# Fitting a nanobody to the probable cyclase FGR4

The surface this nanobody covers on FGR4, a probable cyclase from Gibberella zeae, combines strands, part of a helix and nearby loops. Aromatic and other nonpolar side chains lie there among polar and charged ones. The structures here are computed, so read every effect on binding as a prediction rather than a measurement.

Target sequence: MAVSPEAAAIIQRKKAQYCRFADSNQWDRFDSIMLPSATFLFHNPDGSVITKGDIEYSWSSTKDWVAFFENEFKTMQTIHILGPAEMGQIAPDEIKAIWAVTYHAGTKEHQGGVHGTGGGHYHETWKKVGDDWFMESLRMERLYWKLLSV

Starting nanobody: QLQLVESGGGLVQAGGSLRLSCTASGSADAMGWFRQGPGKEREFVAVIILSDGSTYYVDSVKGRFTISRDNAKNTLYLQMNSLKSEDTAVYYCAAIDFGGIGGGLYWGKGTRVTVSS

Backbone model:
């Protein structure tokens, strides 16, 4: 089932905005991209959930996902670069999208310190709401990460 | 949440030495030291990359400060030699986790180092 040009254009724009809003710390703007009930999972190549201490990288609402990442991103600089999307219609109101991503993250330039680069694939479902599309789920498979000094 | 506890700060004469310690309750991509002098922003001092043991220093401390880690004790050290008055600052242990998805910097409460002339 082919994805309409109109749906593809909306999803491509919103995923680009996802990256820009994260990179520019505009966390209050994610409600324009995601359903309130969106779910999130970030995992290693072996399928294990990424953890940081006691925190698992899994969330069942956009509010919780935004609160976590807003706090994490305030101390660093990032840039996320996407490859072309693979999109497929899986129901009249549901589209699956897959994106390659490569990203850089590091301490803020004026502070010095460290820099890293990583990459992986976003696996998403998008849901139709009226004439618009919103992210319903995001599963991020992290493939690699390398930390460098700068 | 990762916990970081610094110790070893104090008053020291110029030219003297101090050794700072930081015990961490968990793991990160890198651990390091930042410092904040009077009226200044917090600045990078030194870092050790935990995967390969590589170390990096801000130029003003190269040759005088040595960062190291005891993996068994999960403890980070900063050996500070040939101390100068401009090294006076609160020193913060940092855990650095940019593991690509929303890591950041985690800080201890800091330990004060005062270098008197």
């Amino acid at each position: 089932m082919a994805v309409s040009p109109e749906a593809a254009a909306i999803i491509q724009r919103k995923k680009a905005q996802y990256c820009r809003f994260a990179d520019s710390n505009q966390w209050d703007r994610f409600d324009s991209i995601m359903l309130p009930s969106a779910t999130f999972l970030f995992h290693n190549p072996d399928g294990s959930v990424i953890t940081k201490g006691d925190i698992e990288y899994s969330w069942s609402s956009t509010k919780d996902w935004v609160a976590f990442f807003e706090n994490e991103f305030k101390t660093m600089q990032t840039i996320h670069i996407l490859g072309p999307a693979e999109m497929g219609q899986i129901a009249p109101d549901e589209i699956k999208a897959i994106w390659a991503v490569t990203y850089h993250a590091g301490t803020k330039e004026h502070q010095g310190g460290v820099h890293g680069t990583g990459g992986g694939h976003y696996h998403e479902t998008w849901k139709k709401v009226g004439d618009d599309w919103f992210m319903e789920s995001l599963r991020m498979e992290r493939l690699y990460w390398k930390l460098l000094s700068v | 949440q990762l916990q970081l506890v610094e110790s070893g700060g104090g008053l020291v004469q110029a030219g003297g030495s101090l050794r700072l310690s930081c015990t961490a309750s968990g793991s990160a991509d890198a651990m390091g030291w930042f410092r904040q002098g009077p009226g200044k922003e917090r600045e990078f001092v030194a870092v050790i990359i935990l995967s390969d043991g590589s170390t990096y220093y801000v130029d003003s401390v190269k040759g005088r400060f040595t960062i190291s880690r005891d993996n068994a004790k999960n403890t980070l050290y900063l050996q500070m030699n040939s101390l100068k008055s401009e090294d006076t600052a609160v020193y913060y242990c940092a855990a650095i986790d940019f593991g690509g998805i929303g890591g950041g910097l985690y800080w201890g409460k800091g330990t004060r180092v005062t270098v008197s002339s």

Numbering runs sequentially along each chain, not by an antibody scheme. Target residues are marked as such, and all others belong to the binder. Each candidate is compared with the parent sequence, the best design so far.

## 1. A30M, Y56N, G103N

Do A30M, Y56N and G103N improve binding, or are they a liability? They are a predicted liability, and the parent sequence stays.

Originally, Y56 rests against target S149, A30 grazes target L147, and G103 skims target K52, Y57, E72 and M76. The candidate cannot be placed reliably, so contacts cannot reveal which mutation matters.

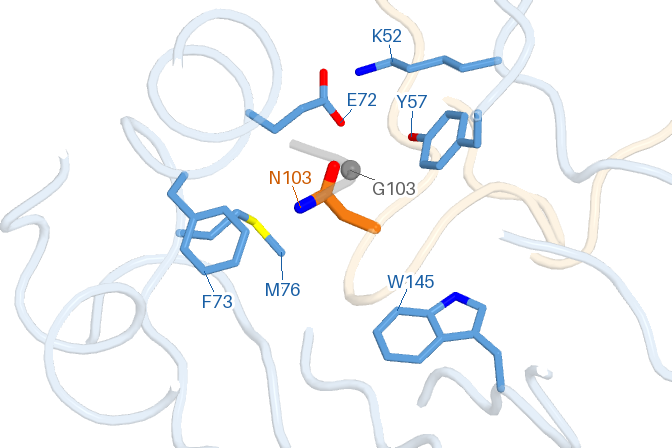
G103N is shown with target K52, Y57, E72 and M76, with the old side chain gray, the new one orange and target residues blue. The close-ups each come from a single predicted structure, whose polar contacts are dashed; the text counts only contacts that most of the models share.

## 2. D29F, D97W, F98N, G99V

Can you tell whether D29F, D97W, F98N and G99V affect binding? They seem to: predicted binding weakens, and they are dropped.

In the parent sequence, D29 hydrogen-bonds to target W145, D97 forms a salt bridge with target K52, and the G99 backbone bonds to target R142. F98 nestles among target M76, V114, W145 and L147. Polar asparagine may suit that greasy patch poorly, but no dependable structure emerges to check this.

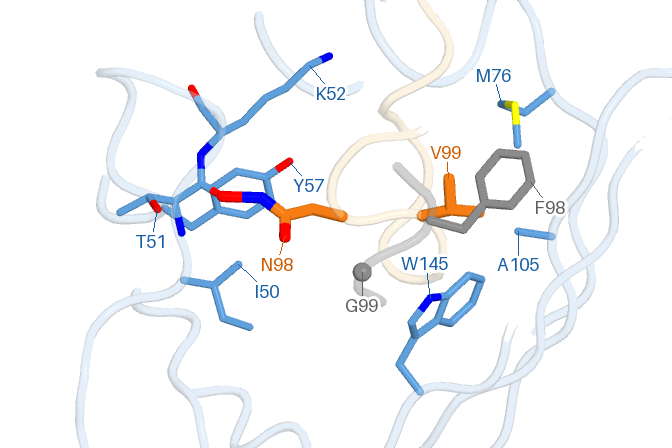
F98N and G99V are shown with target K52, M76 and W145, the old binder overlaid on the new pose.

## 3. D97Y, G100Y

Would you expect D97Y and G100Y to destabilise the complex? No, it is predicted to be stabilised, and both carry forward.

Y97 gives up the salt bridge but stays against target K52 and hydrogen-bonds to the backbone of target G53. Where G100 made little contact, Y100 reaches target F42, I50, Y57, F69, Y103, M140 and R142. Burying a ring in this largely nonpolar pocket plausibly helps, though the binder also shifts and neither mutation is tested alone.

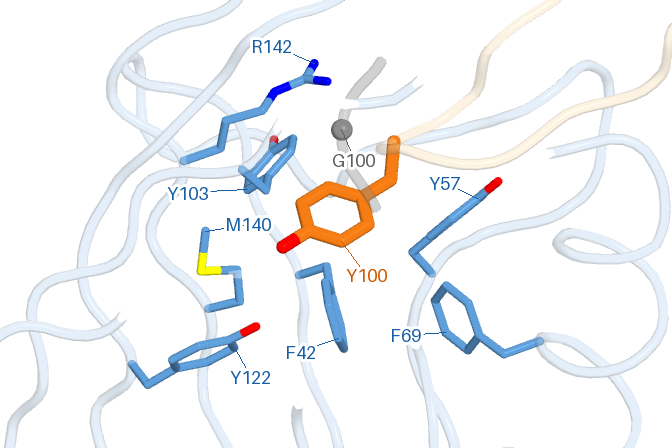
G100Y is shown with target F42, Y57, F69 and Y103.

## 4. I96V, I101L, G104S

Could you say whether I96V, I101L and G104S improve affinity? Yes, predicted affinity improves, making this the parent sequence.

V96 keeps contact with target V114 and adds target T107. L101 retains isoleucine's neighbours, including target F73 and Y103, and adds target W145. S104 hydrogen-bonds to target K52, which glycine only brushed. Together these gains may outweigh lost backbone bonds to target R142 and T75.

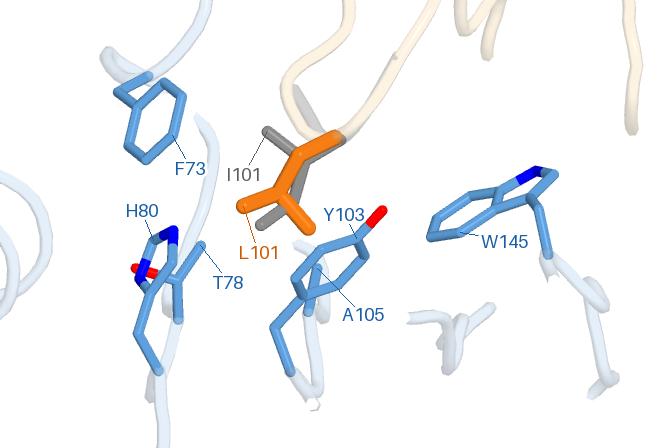
I101L is shown with target F73, T78, Y103 and W145.

## 5. D29F, Y100T, G102I, L105Y

Do D29F, Y100T, G102I and L105Y help binding or hinder it? They greatly improve predicted binding, and all are kept.

F29 covers target V114, L147 and L148, where aspartate hardly reached. I102 fits against target F73, M76 and Y103, replacing glycine's faint contacts. Position 105 leaves target Q111, and its tyrosine meets target M76 and hydrogen-bonds to target T107 and K52.

The binder shifts: T100 lies beside target K52, while L101 takes over the aromatic pocket from Y100. Broader nonpolar coverage may explain the joint gain.

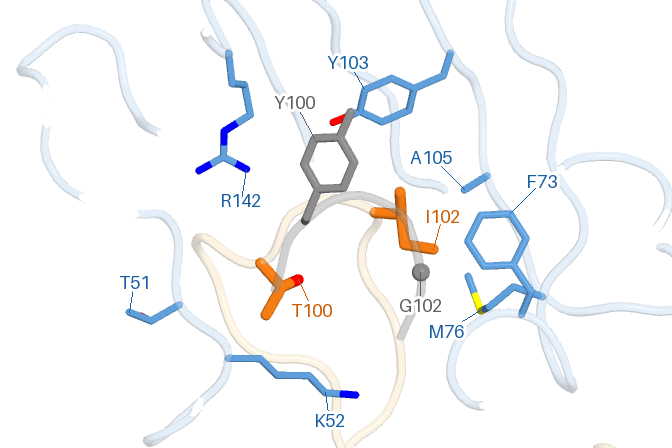
Y100T and G102I are shown with target K52, F73, M76 and R142.

## 6. F29V, L101M

Do F29V and L101M affect how the nanobody binds? Apparently so: modelled binding weakens sharply, and neither is kept.

Of phenylalanine's partners, the smaller V29 retains only target L147. M101 moves toward target F73 and M76, losing leucine's contacts with target F42, I50 and Y57 and its backbone bond to target Y103. Both sites seem less well filled.

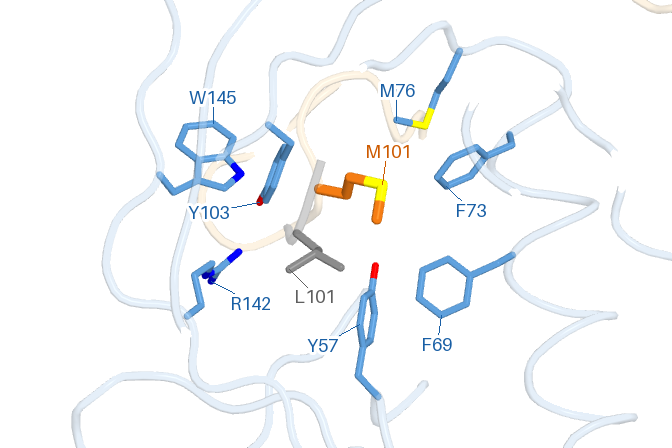
L101M is shown with target Y57, F69, F73 and M76.

## 7. F29Y, Y97D

Would you expect F29Y and Y97D to destabilise the complex? Yes, a large destabilisation is predicted, so the parent sequence stands.

Y29 holds target L147 but loses target V114 and L148, perhaps because its hydroxyl suits this nonpolar surface poorly. Position 97 makes only glancing contacts before and after, leaving its role unclear.

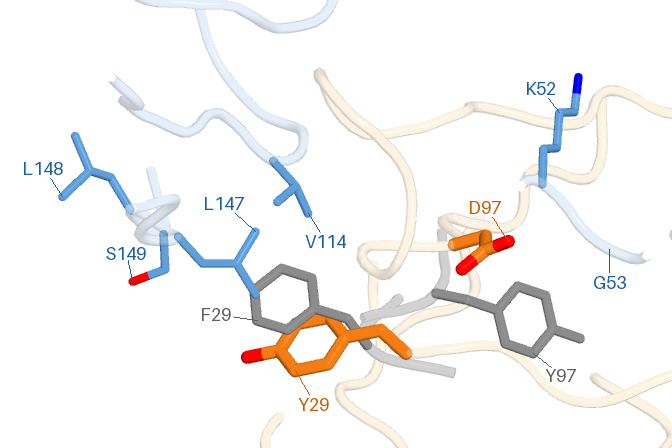
F29Y and Y97D are shown with target K52, V114, L147 and L148.

## 8. L50V, G99D, T100S

Could you tell me whether L50V, G99D and T100S improve affinity? No, predicted affinity drops steeply, and the candidate is set aside.

Beforehand, the G99 and T100 backbones hydrogen-bond to target R142, while L50 has no consistent target partner. The new complex is too uncertain for its contacts to explain the loss.

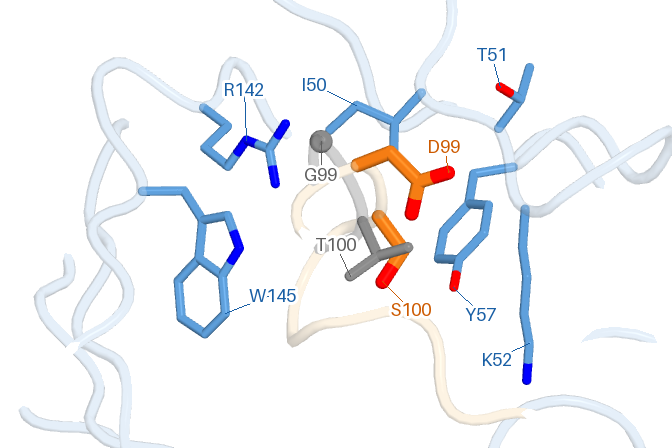
T100S and G99D are shown with target T51, K52 and R142.

## 9. Y97E, F98A, T100S, Y105F

Are Y97E, F98A, T100S and Y105F an improvement or a liability? They are a predicted liability and go no further.

Position 97 remains peripheral, and the A98 and S100 backbones gain bonds to target W145. However, F105 lacks tyrosine's hydroxyl and loses the hydrogen bond to target T107, while F29 and V96 leave target V114. These losses may dominate.

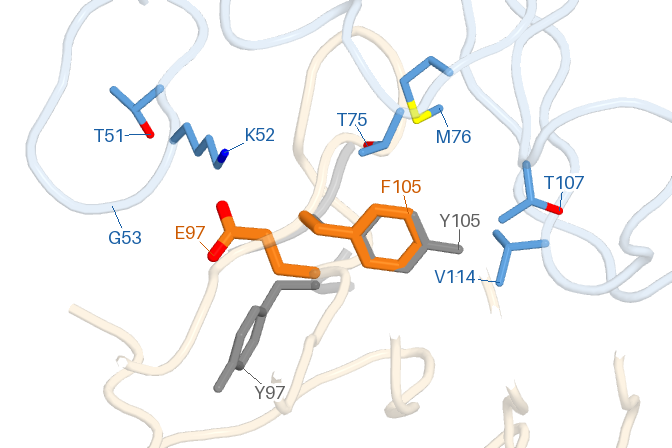
Y105F and Y97E are shown with target K52, M76 and T107.

## 10. G99D, I102Y

Can you tell whether G99D and I102Y alter binding? They seem to: computed binding is far weaker, and the parent sequence remains.

D99 loses glycine's backbone bond to target R142. Y102 reaches beyond isoleucine's partners and hydrogen-bonds to target H80, but F29 separates from target V114 and L148, and F34 from target T75. The bulkier ring may gain local contact at the expense of fit elsewhere.

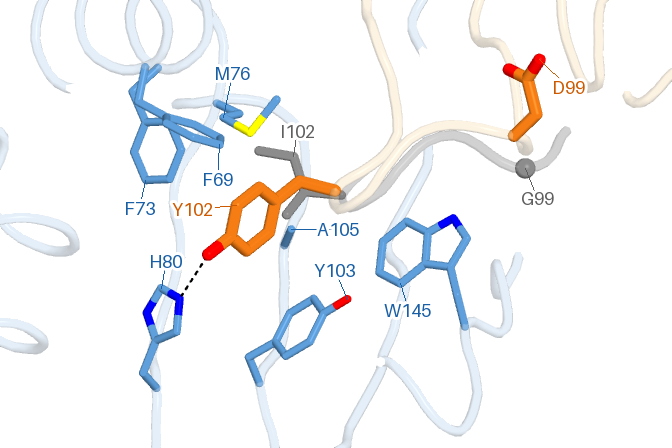
I102Y and G99D are shown with target F73, M76, H80 and Y103.

## 11. F98E, G99D, T100S

Would you expect F98E, G99D and T100S to destabilise the complex? No, it is predicted to be more stable, and this becomes the parent sequence.

Position 98 stays marginal. D99 trades the bond to target R142 for contact with target K52, whose positive charge may suit it, and a bond to the backbone of target G53. S100 preserves threonine's contacts and adds a backbone-to-backbone bond with target T51.

Candidate 8 also carries G99D and T100S, so the opposite outcomes point to its L50V, to F98E here, or to both.

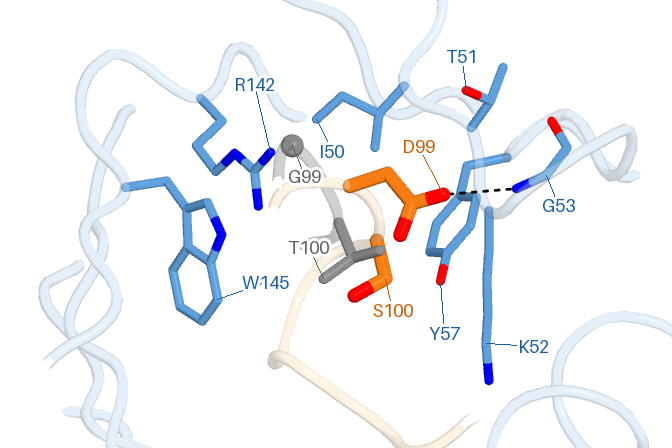
T100S and G99D are shown with target T51, K52, G53 and R142.

## 12. F29D, S100G, S104G, Y105L

Could you say whether F29D, S100G, S104G and Y105L raise affinity? No, predicted affinity falls a long way, and none is retained.

D29 loses target V114 and L148. G100 keeps its backbone bonds but no longer leans on target K52. G104 forfeits hydrogen bonds to target K52 and E72, and L105 loses target M76 and T107. Trimming these side chains probably costs both nonpolar burial and polar anchoring.

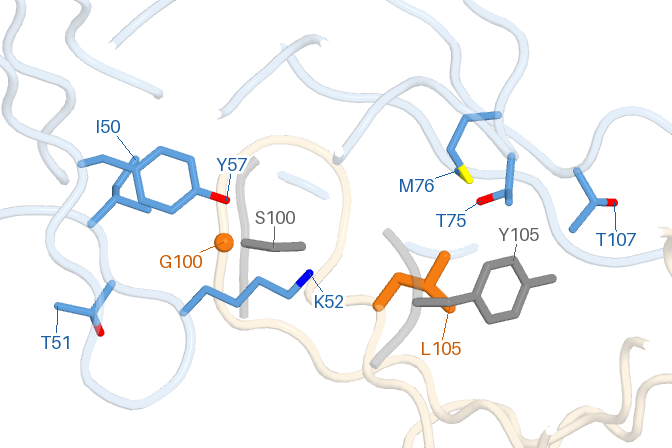
S100G and Y105L are shown with target T51, K52, M76 and T107.

## 13. D99Y, S104Y, Y105M

Do D99Y, S104Y and Y105M improve binding, or are they a liability? They are predicted to be a severe liability and are discarded.

The replaced residues hydrogen-bond to target K52, G53, E72 and T107. The new tyrosines may crowd this network, and methionine has no hydroxyl to offer, but without a reliable pose this remains conjecture.

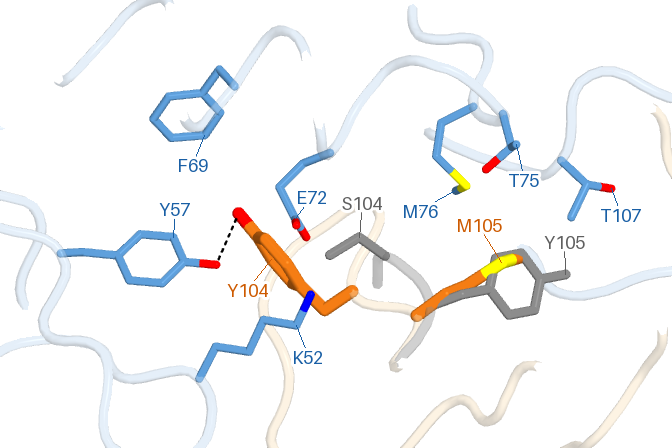
S104Y and Y105M are shown with target K52, E72, M76 and T107.

## 14. Y97D, L101F

Do Y97D and L101F change how the nanobody binds? They appear to: predicted binding weakens, so the parent sequence is retained.

Position 97 just brushes target L147 either way. F101 keeps leucine's contacts and adds target I50 and M140, yet F44 loses target T107, I49 loses target G113 and V96 loses target V114. Accommodating the ring may disturb the surrounding interface.

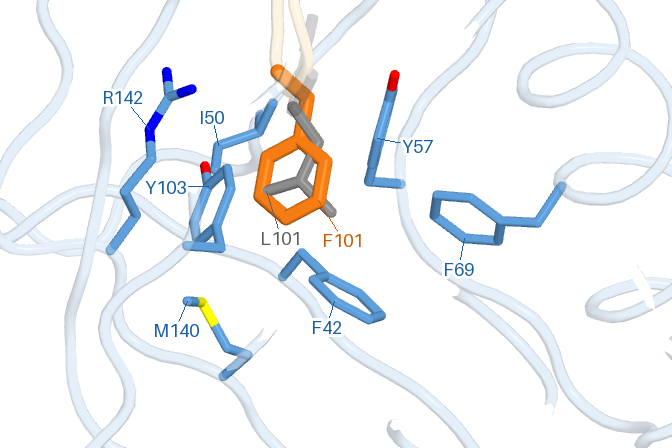
L101F is shown with target F42, I50, Y57, F69 and M140.

## What this target wants from a binder

Candidate 11 is the best overall, with far better predicted binding than the start.

Final sequence: QLQLVESGGGLVQAGGSLRLSCTASGSAFAMGWFRQGPGKEREFVAVIILSDGSTYYVDSVKGRFTISRDNAKNTLYLQMNSLKSEDTAVYYCAAVYEDSLIGSYYWGKGTRVTVSS

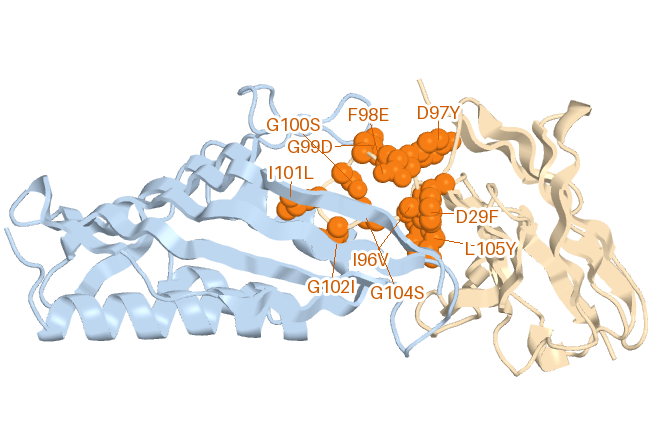
The final complex shows the target in pale blue and the binder in pale orange, with side chains that differ from the start as orange spheres.

The predictions favor a set of nonpolar anchors: phenylalanine at 29 against target V114, L147 and L148, leucine at 101 among target F42, Y57 and F69, and isoleucine at 102 against target F73 and M76. F34, F44, I49, Y56, V96 and W107 broaden the contact.

They also favor hydrogen bonding around target K52. Compact, polar D99 and S100 engage the backbone of its loop, S104 links target K52 and E72, and tyrosines at 105 and 106 bond to target T107 and G53 respectively. The S100 and L101 backbones hold target R142.

Because the mutations come in groups, preferences at single positions remain inferences. In this final arrangement, the predictions favor avoiding smaller or more polar residues at 29, methionine at 101, aromatic rings at 99, 101, 102 or 104, and loss of the hydroxyls at 104 and 105.